Editing a nanobody against a Rhizobium RelE/ParE family toxin

Target sequence: MKVVLTLKAASDLRAINDYISLTDPNAALSIVRRLRASMRALGDMPERFSVLPGYEETGLRRRVEGNHLIIYEISLGRVYIVHVVHGASDLEALLRGRGREQPSDGG

Starting nanobody sequence: EVQLQASGGGLVQAGGSLRLSCAASRSIVSDYDMGWYRQAPGKQRELVASIFSDGGTKYPDSVKGRFAISRDNAENTVYLQMNSLKPEDTAVYYCNTVGLGRLSFWGQGTQVTVSS

Folding the sequences together gives this model.
């Protein structure tokens, strides 16, 4: 199955690279390469990771890679990498009210 | 932040046609999978057309053969050509990247109303 990096996930990877590169550019390169490899591997049996407990209606799944969580969904016969976050607290903040499903009230 | 603004909606009789436009605030249309979504009152938002970065397109059966998505990379714009419109196509239409429709920020969209 094709694995697609979304605009937001690409921005997440850039932020990860930029942050780590402040102290260790070679580590930043290694970590980003490892993350990309884990993302590509999701093209094989992507349903093997369960949907997020408590957020099943979102269809979001996660894969752990080191200290990061790769958040993805399966849609249109593709695996979309939707976020890359550092640790569970960042994921919780994302899920509790980050985005809006509908612009019905402008808020 | 990237902003995506849909326009071109309006009132049209059943059997008519409309063309919607979606302008992005920066150059992203060629690099990402793009989609048109719609939401009727009391219903969940649904994807009605997608164009992949490789140029492929996909449509649900409800609009296949009637809707056509396209893009203009030079203008950083995505289009939706809607033909043979039906009253059940009445909705607010939105554009966005594919992959986070439920969690993404959604602009105001453009109203399409199809009278019988």
């Amino acid at each position: 199955m094709k694995v697609v990096l979304t605009l937001k996930a690409a921005s997440d990877l850039r932020a990860i690279n930029d942050y780590i590169s402040l102290t260790d550019p070679n580590a930043a390169l290694s970590i980003v390469r490892r993350l990309r490899a884990s993302m590509r591997a999701l093209g094989d049996m992507p349903e093997r990771f369960s949907v997020l407990p408590g957020y099943e209606e979102t269809g979001l799944r996660r894969r752990v890679e080191g200290n990061h969580l790769i958040i993805y969904e399966i849609s249109l016969g593709r695996v979309y990498i939707v976020h890359v976050v550092h640790g569970a607290s960042d994921l919780e903040a994302l899920l509790r009210g980050r985005g809006r499903e509908q612009p019905s009230d402008g808020g | 932040e990237v902003q995506l603004q849909a326009s071109g909606g309006g009132l049209v009789q059943a059997g008519g046609s409309l063309r919607l436009s979606c302008a992005a605030s920066r150059s992203i249309v060629s690099d990402y999978d793009m989609g048109w979504y719609r939401q009727a009152p009391g219903k969940q938002r649904e994807l009605v057309a997608s164009i992949f970065s490789d140029g492929g397109t996909k449509y649900p059966d409800s609009v296949k053969g009637r809707f056509a998505i396209s893009r203009d990379n030079a203008e950083n714009t995505v289009y939706l050509q809607m033909n043979s419109l039906k009253p059940e196509d009445t909705a607010v239409y939105y554009c966005n990247t594919v992959g986070l429709g439920r969690l993404s920020f959604w602009g105001q969209g453009t109203q399409v109303t199809v009278s019988s």

The site on this toxin combines strand residues such as R78, Y80 and H83 with helical L7, L94 and L95 and loop residues T6, L60 and L76. Numbering is sequential along each chain. All structures and binding outcomes here come from computation, and none is measured. Each candidate is compared with the parent, the best design so far, and edited positions always belong to the binder.

Binding is evaluated for R to G at position 26 with L to F at position 103, which hurts predicted binding. R26 in CDR1 has no steady contact, while L103 in CDR3 packs against target L60. The candidate has no reliable pose, so the contacts cannot say whether a looser backbone or a bulkier ring is responsible.

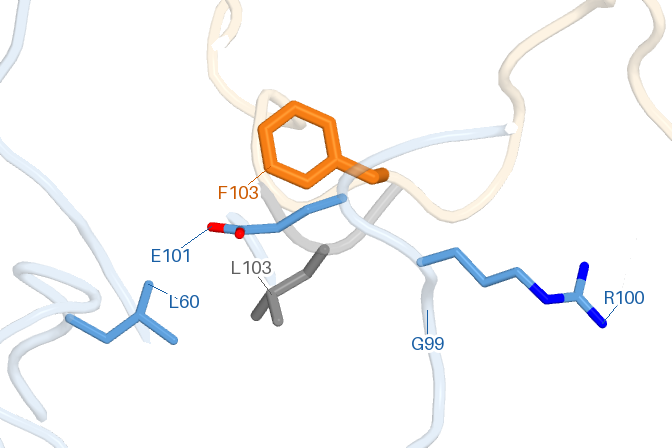
L to F at position 103 near target L60, overlaid on the parent pose, with the old side chain gray, the new one orange and target residues blue. Here and below, any dashes link polar atoms that lie close in one sampled model; some don't hold up in repeat predictions, and the text doesn't count them.

With R to E at position 26 and D to E at position 33, predicted binding goes down. D33 in CDR1 hydrogen-bonds to target Y80 and rests against it. Glutamate keeps the charge but reaches farther, possibly overshooting that partner. No dependable pose emerges, and the charge reversal at 26 may also contribute.

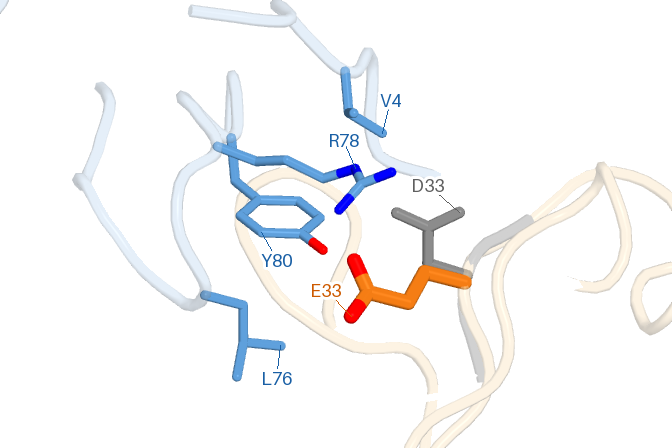
D to E at position 33, overlaid on the parent pose near target R78 and Y80.

Judged against the parent, F to Y at position 52 with G to L at position 99 confers diminished predicted binding. F52 in CDR2 lies against target L76 and R78, and G99 in CDR3 grazes target T6, E73, Y80 and V82. The added hydroxyl or the leucine could crowd these surfaces, though the pose is too uncertain to tell.

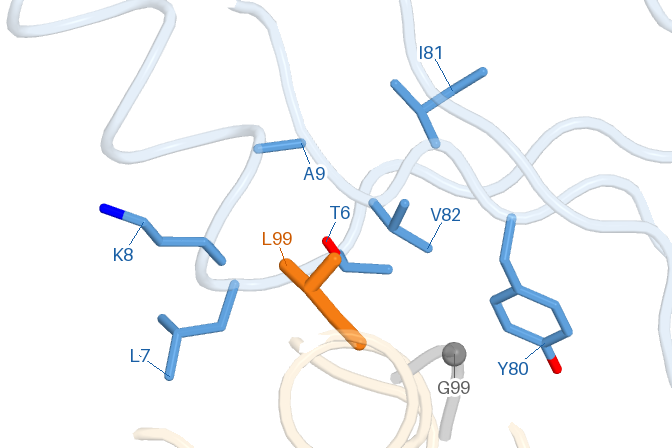
G to L at position 99, overlaid on the parent pose near target T6, Y80 and V82.

The next candidate pairs D to E at position 33 with G to V at position 99, and the predicted verdict is destabilizing for binding. Both positions sit by target Y80, and both gain bulk. With no reliable pose, limited room there is only an inference.

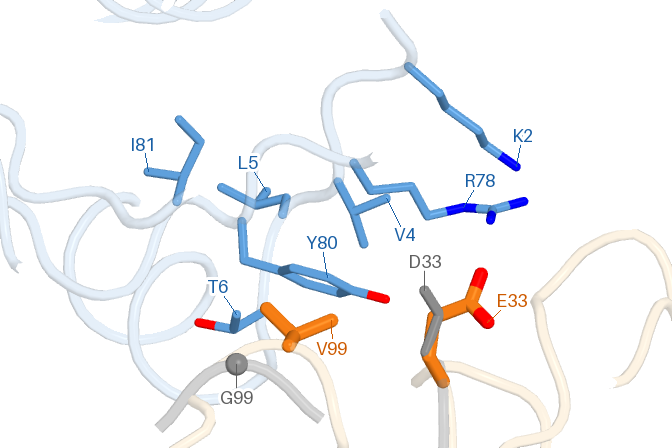
D to E at position 33 and G to V at position 99, overlaid on the parent pose near target T6, R78 and Y80.

Evaluating F to D at position 52 with R to N at position 102 shows that the pair hurts modelled binding. Aspartate might pair with target R78, but it gives up the ring that covers target L76. In CDR3, asparagine shortens a side chain that lies against target T58. The resulting pose is uncertain.

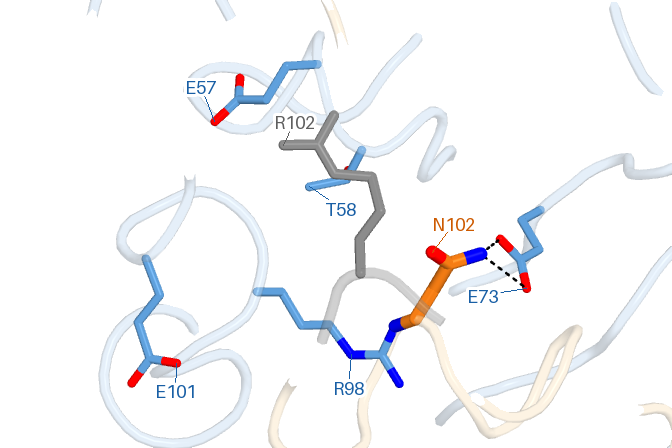
R to N at position 102, with target E57, T58 and R98.

With K to W at position 58 and R to H at position 102, predicted binding goes up. In CDR2, W58 loses the lysine's hydrogen bond to the backbone of target L76 but still packs on that leucine, now with a broad ring. H102 keeps target T58 and adds L60 and R98. Better nonpolar packing and less positive charge beside R98 are both plausible reasons. This candidate becomes the parent.

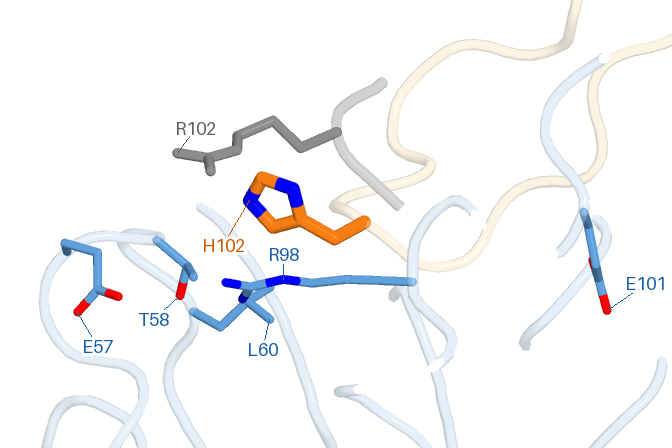
R to H at position 102, with target T58, L60 and R98.

Relative to the new parent, I to L at position 28 with F to I at position 52 greatly diminishes predicted binding. I28 in CDR1 packs against target L7, and F52 against target L76 and R78. No trustworthy pose remains. Both edits stay hydrophobic, which suggests that shape matters at one or both positions.

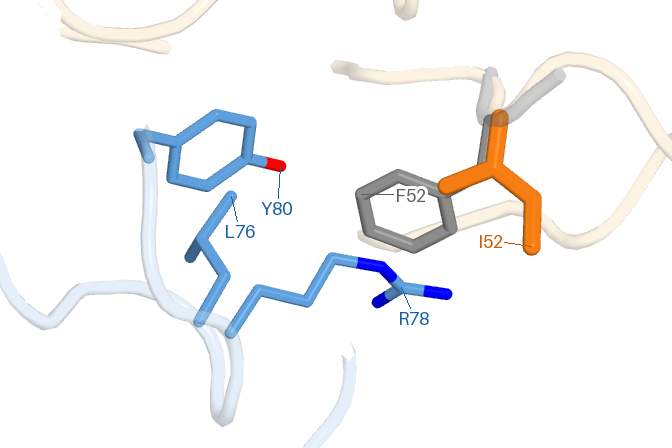
F to I at position 52, overlaid on the parent pose near target L76 and R78.

For L to E at position 103 with S to N at position 104, the computed verdict is destabilizing. In this parent, L103 nestles among target V82, H83, L95 and R98. The pose shifts, and E103 holds no steady contact, probably because a carboxylate suits this largely nonpolar patch poorly. Its CDR3 neighbor at 104 has no steady contact before or after.

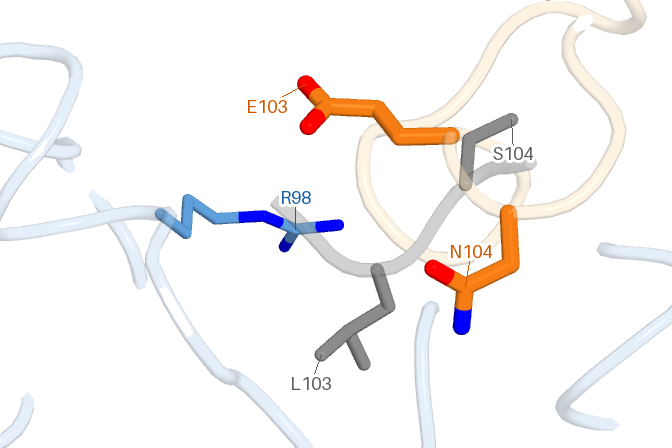
L to E at position 103 and S to N at position 104 with target R98, the parent laid onto the new pose.

Binding is evaluated for L to A at position 100 with H to P at position 102, which helps in the prediction. CDR3 position 100 only brushes the target with either side chain. The pose shifts, and P102 trades target T58, L60 and R98 for L95. Binder L103 leaves target V82 but gains a backbone hydrogen bond to target H83. Proline may stiffen the loop in a useful shape, although its effect is not separated from the alanine's. Both edits carry forward.

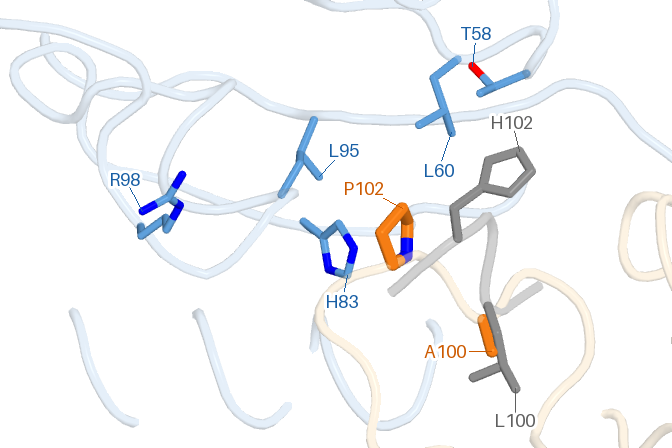
H to P at position 102 and L to A at position 100, with target L60, H83 and L95.

With T to Y at position 97 and V to L at position 98, both in CDR3, expected binding goes up. T97 packs only against target L7, whereas Y97 covers T6 as well and hydrogen-bonds to the backbone of target K8. A long ring with a polar tip seems suited to doing both jobs. L98 keeps the contact with target Y80, and framework Q44 gains a hydrogen bond to target E57. This candidate is the new parent.

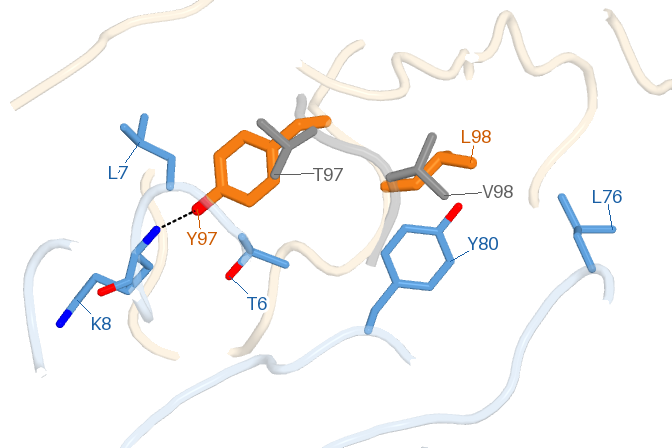
T to Y at position 97 and V to L at position 98, with target T6, L7, K8 and Y80.

Judged against that parent, W to N at position 58 with Y to T at position 97 confers much weaker predicted binding. The edits remove the ring on target L76 and the ring that reaches target T6, L7 and K8. No reliable pose is found, consistent with at least one ring helping to anchor the binder.

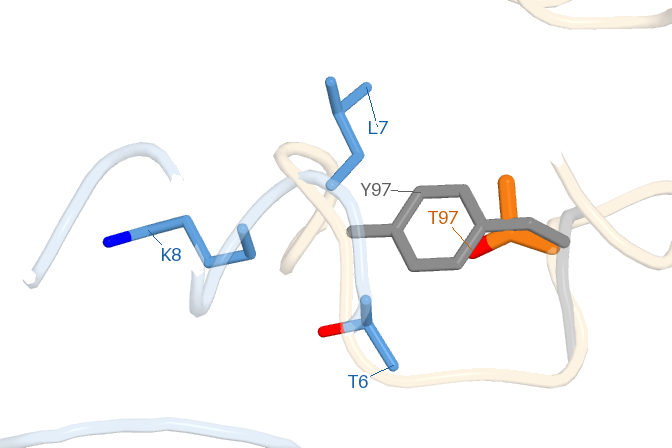
Y to T at position 97, overlaid on the parent pose near target T6, L7 and K8.

The verdict on F to N at position 52 with L to I at position 98 is strongly destabilizing for predicted binding. N52 loses target L76 and only skims R78. I98 keeps target Y80 and picks up L76, but the pose shifts and binder Q44 loses its bond to target E57. The isoleucine apparently cannot make up for the missing ring.

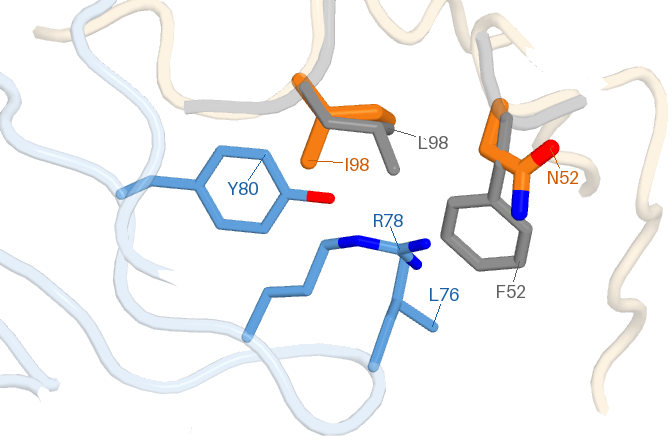
L to I at position 98 and F to N at position 52, with target L76, R78 and Y80.

Evaluating Y to V at position 97 with G to K at position 99 shows that the pair badly hurts modelled binding. K99 forms a salt bridge with target E73, hydrogen-bonds to target S75 and, through backbone, to R98, and packs on target Y80. In the shifted pose, binder D54 forms salt bridges with target K2 and R78, and binder L47 meets target L76. However, V97 loses target T6 and K8 and merely brushes L7. Binder L98 leaves target Y80, P102 leaves target L60, and Q44 leaves target E57. The new polar contacts seem not to repay these losses.

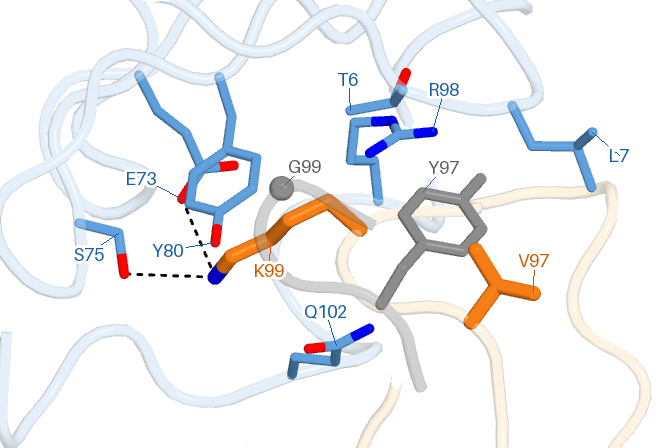
G to K at position 99 and Y to V at position 97, with target L7, E73, S75 and Y80.

With I to Y at position 28 and F to V at position 52, predicted binding goes down sharply. I28 now only grazes target L7, whereas F52 still lies across target L76 and R78. Valine may be too short to span them, but the pose is unresolved and the tyrosine could also interfere.

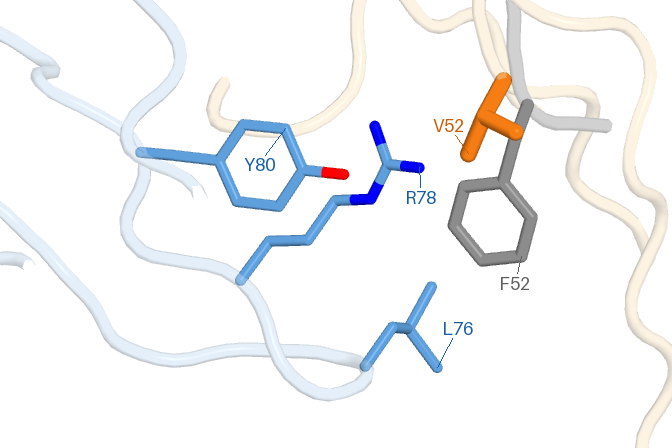
F to V at position 52, with target L76, R78 and Y80.

Against the parent, Y to D at position 97 with S to N at position 104 confers greatly diminished predicted binding. S104 lightly touches target K8 and H83. Aspartate might seem a match for K8, but Y97 bonds to that residue's backbone and covers target T6 and L7, which a short carboxylate is unlikely to reproduce. No dependable pose results.

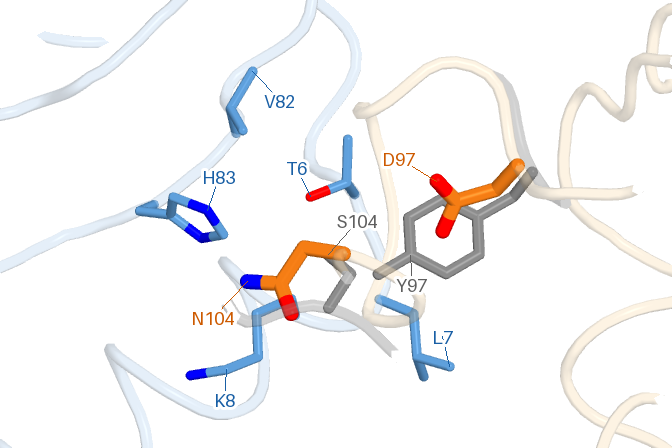
Y to D at position 97 and S to N at position 104, overlaid on the parent pose near target L7, K8 and H83.

For D to E at position 54 with L to Y at position 98, the computed verdict is strongly destabilizing. D54 in CDR2 is only just in contact with target R78, while L98 packs against target Y80. A tyrosine may be too large there, though without a settled pose the cause stays open.

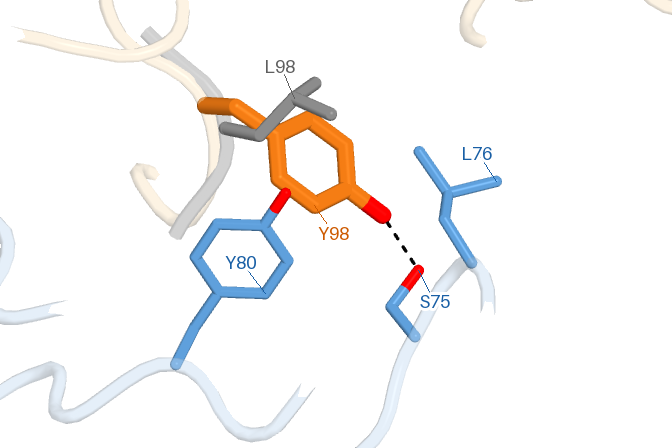
L to Y at position 98, with target S75, L76 and Y80.

Binding is evaluated for D to I at position 33 with P to W at position 102, which severely hurts it in the prediction. In the parent, D33 both hydrogen-bonds to target Y80 and forms a salt bridge with target R78, and isoleucine can do neither. Tryptophan replaces a compact, rigid residue that fits against target L60 and L95. Either change could explain why no reliable pose is found.

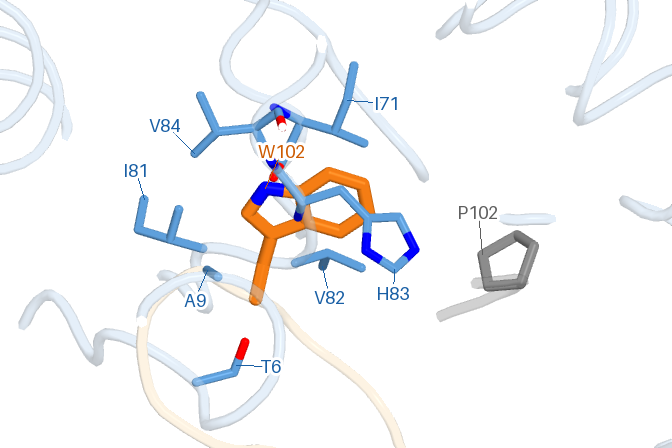
P to W at position 102, overlaid on the parent pose near target V82, H83 and V84.

The best design overall carries W58, Y97, L98, A100 and P102. Its predicted binding is far better than the start's, and its interface is modelled with moderate confidence.

Final sequence: EVQLQASGGGLVQAGGSLRLSCAASRSIVSDYDMGWYRQAPGKQRELVASIFSDGGTWYPDSVKGRFAISRDNAENTVYLQMNSLKPEDTAVYYCNYLGAGPLSFWGQGTQVTVSS

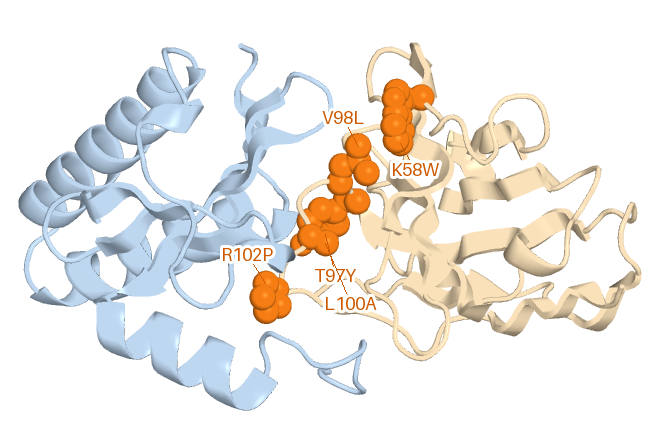
The whole final complex, with the target pale blue, the binder pale orange and side chains that differ from the start as orange spheres.

Since the edits come in pairs, the preference at any single position is an inference. The predictions favor aromatic cover of the target's exposed leucines: binder F52 and W58 on L76, with F52 also against R78, and binder Y32 and Y97 on T6 and L7, with Y97 bonding to the K8 backbone. Around target Y80 they favor a short acid at binder position 33, which also pairs with R78, and leucine at 98. Near target L60, H83, L94 and L95 they favor compact P102 and nonpolar L103, whose backbone bonds to H83. Framework V2 on target L7 and Q44 on target E57 complete the interface.

The predictions disfavor candidates that replace F52, even with tyrosine, remove Y97 or D33, add a side chain at G99, or put an acid at 103 or a large ring at 98 or 102. They also argue against gaining salt bridges at the expense of established packing.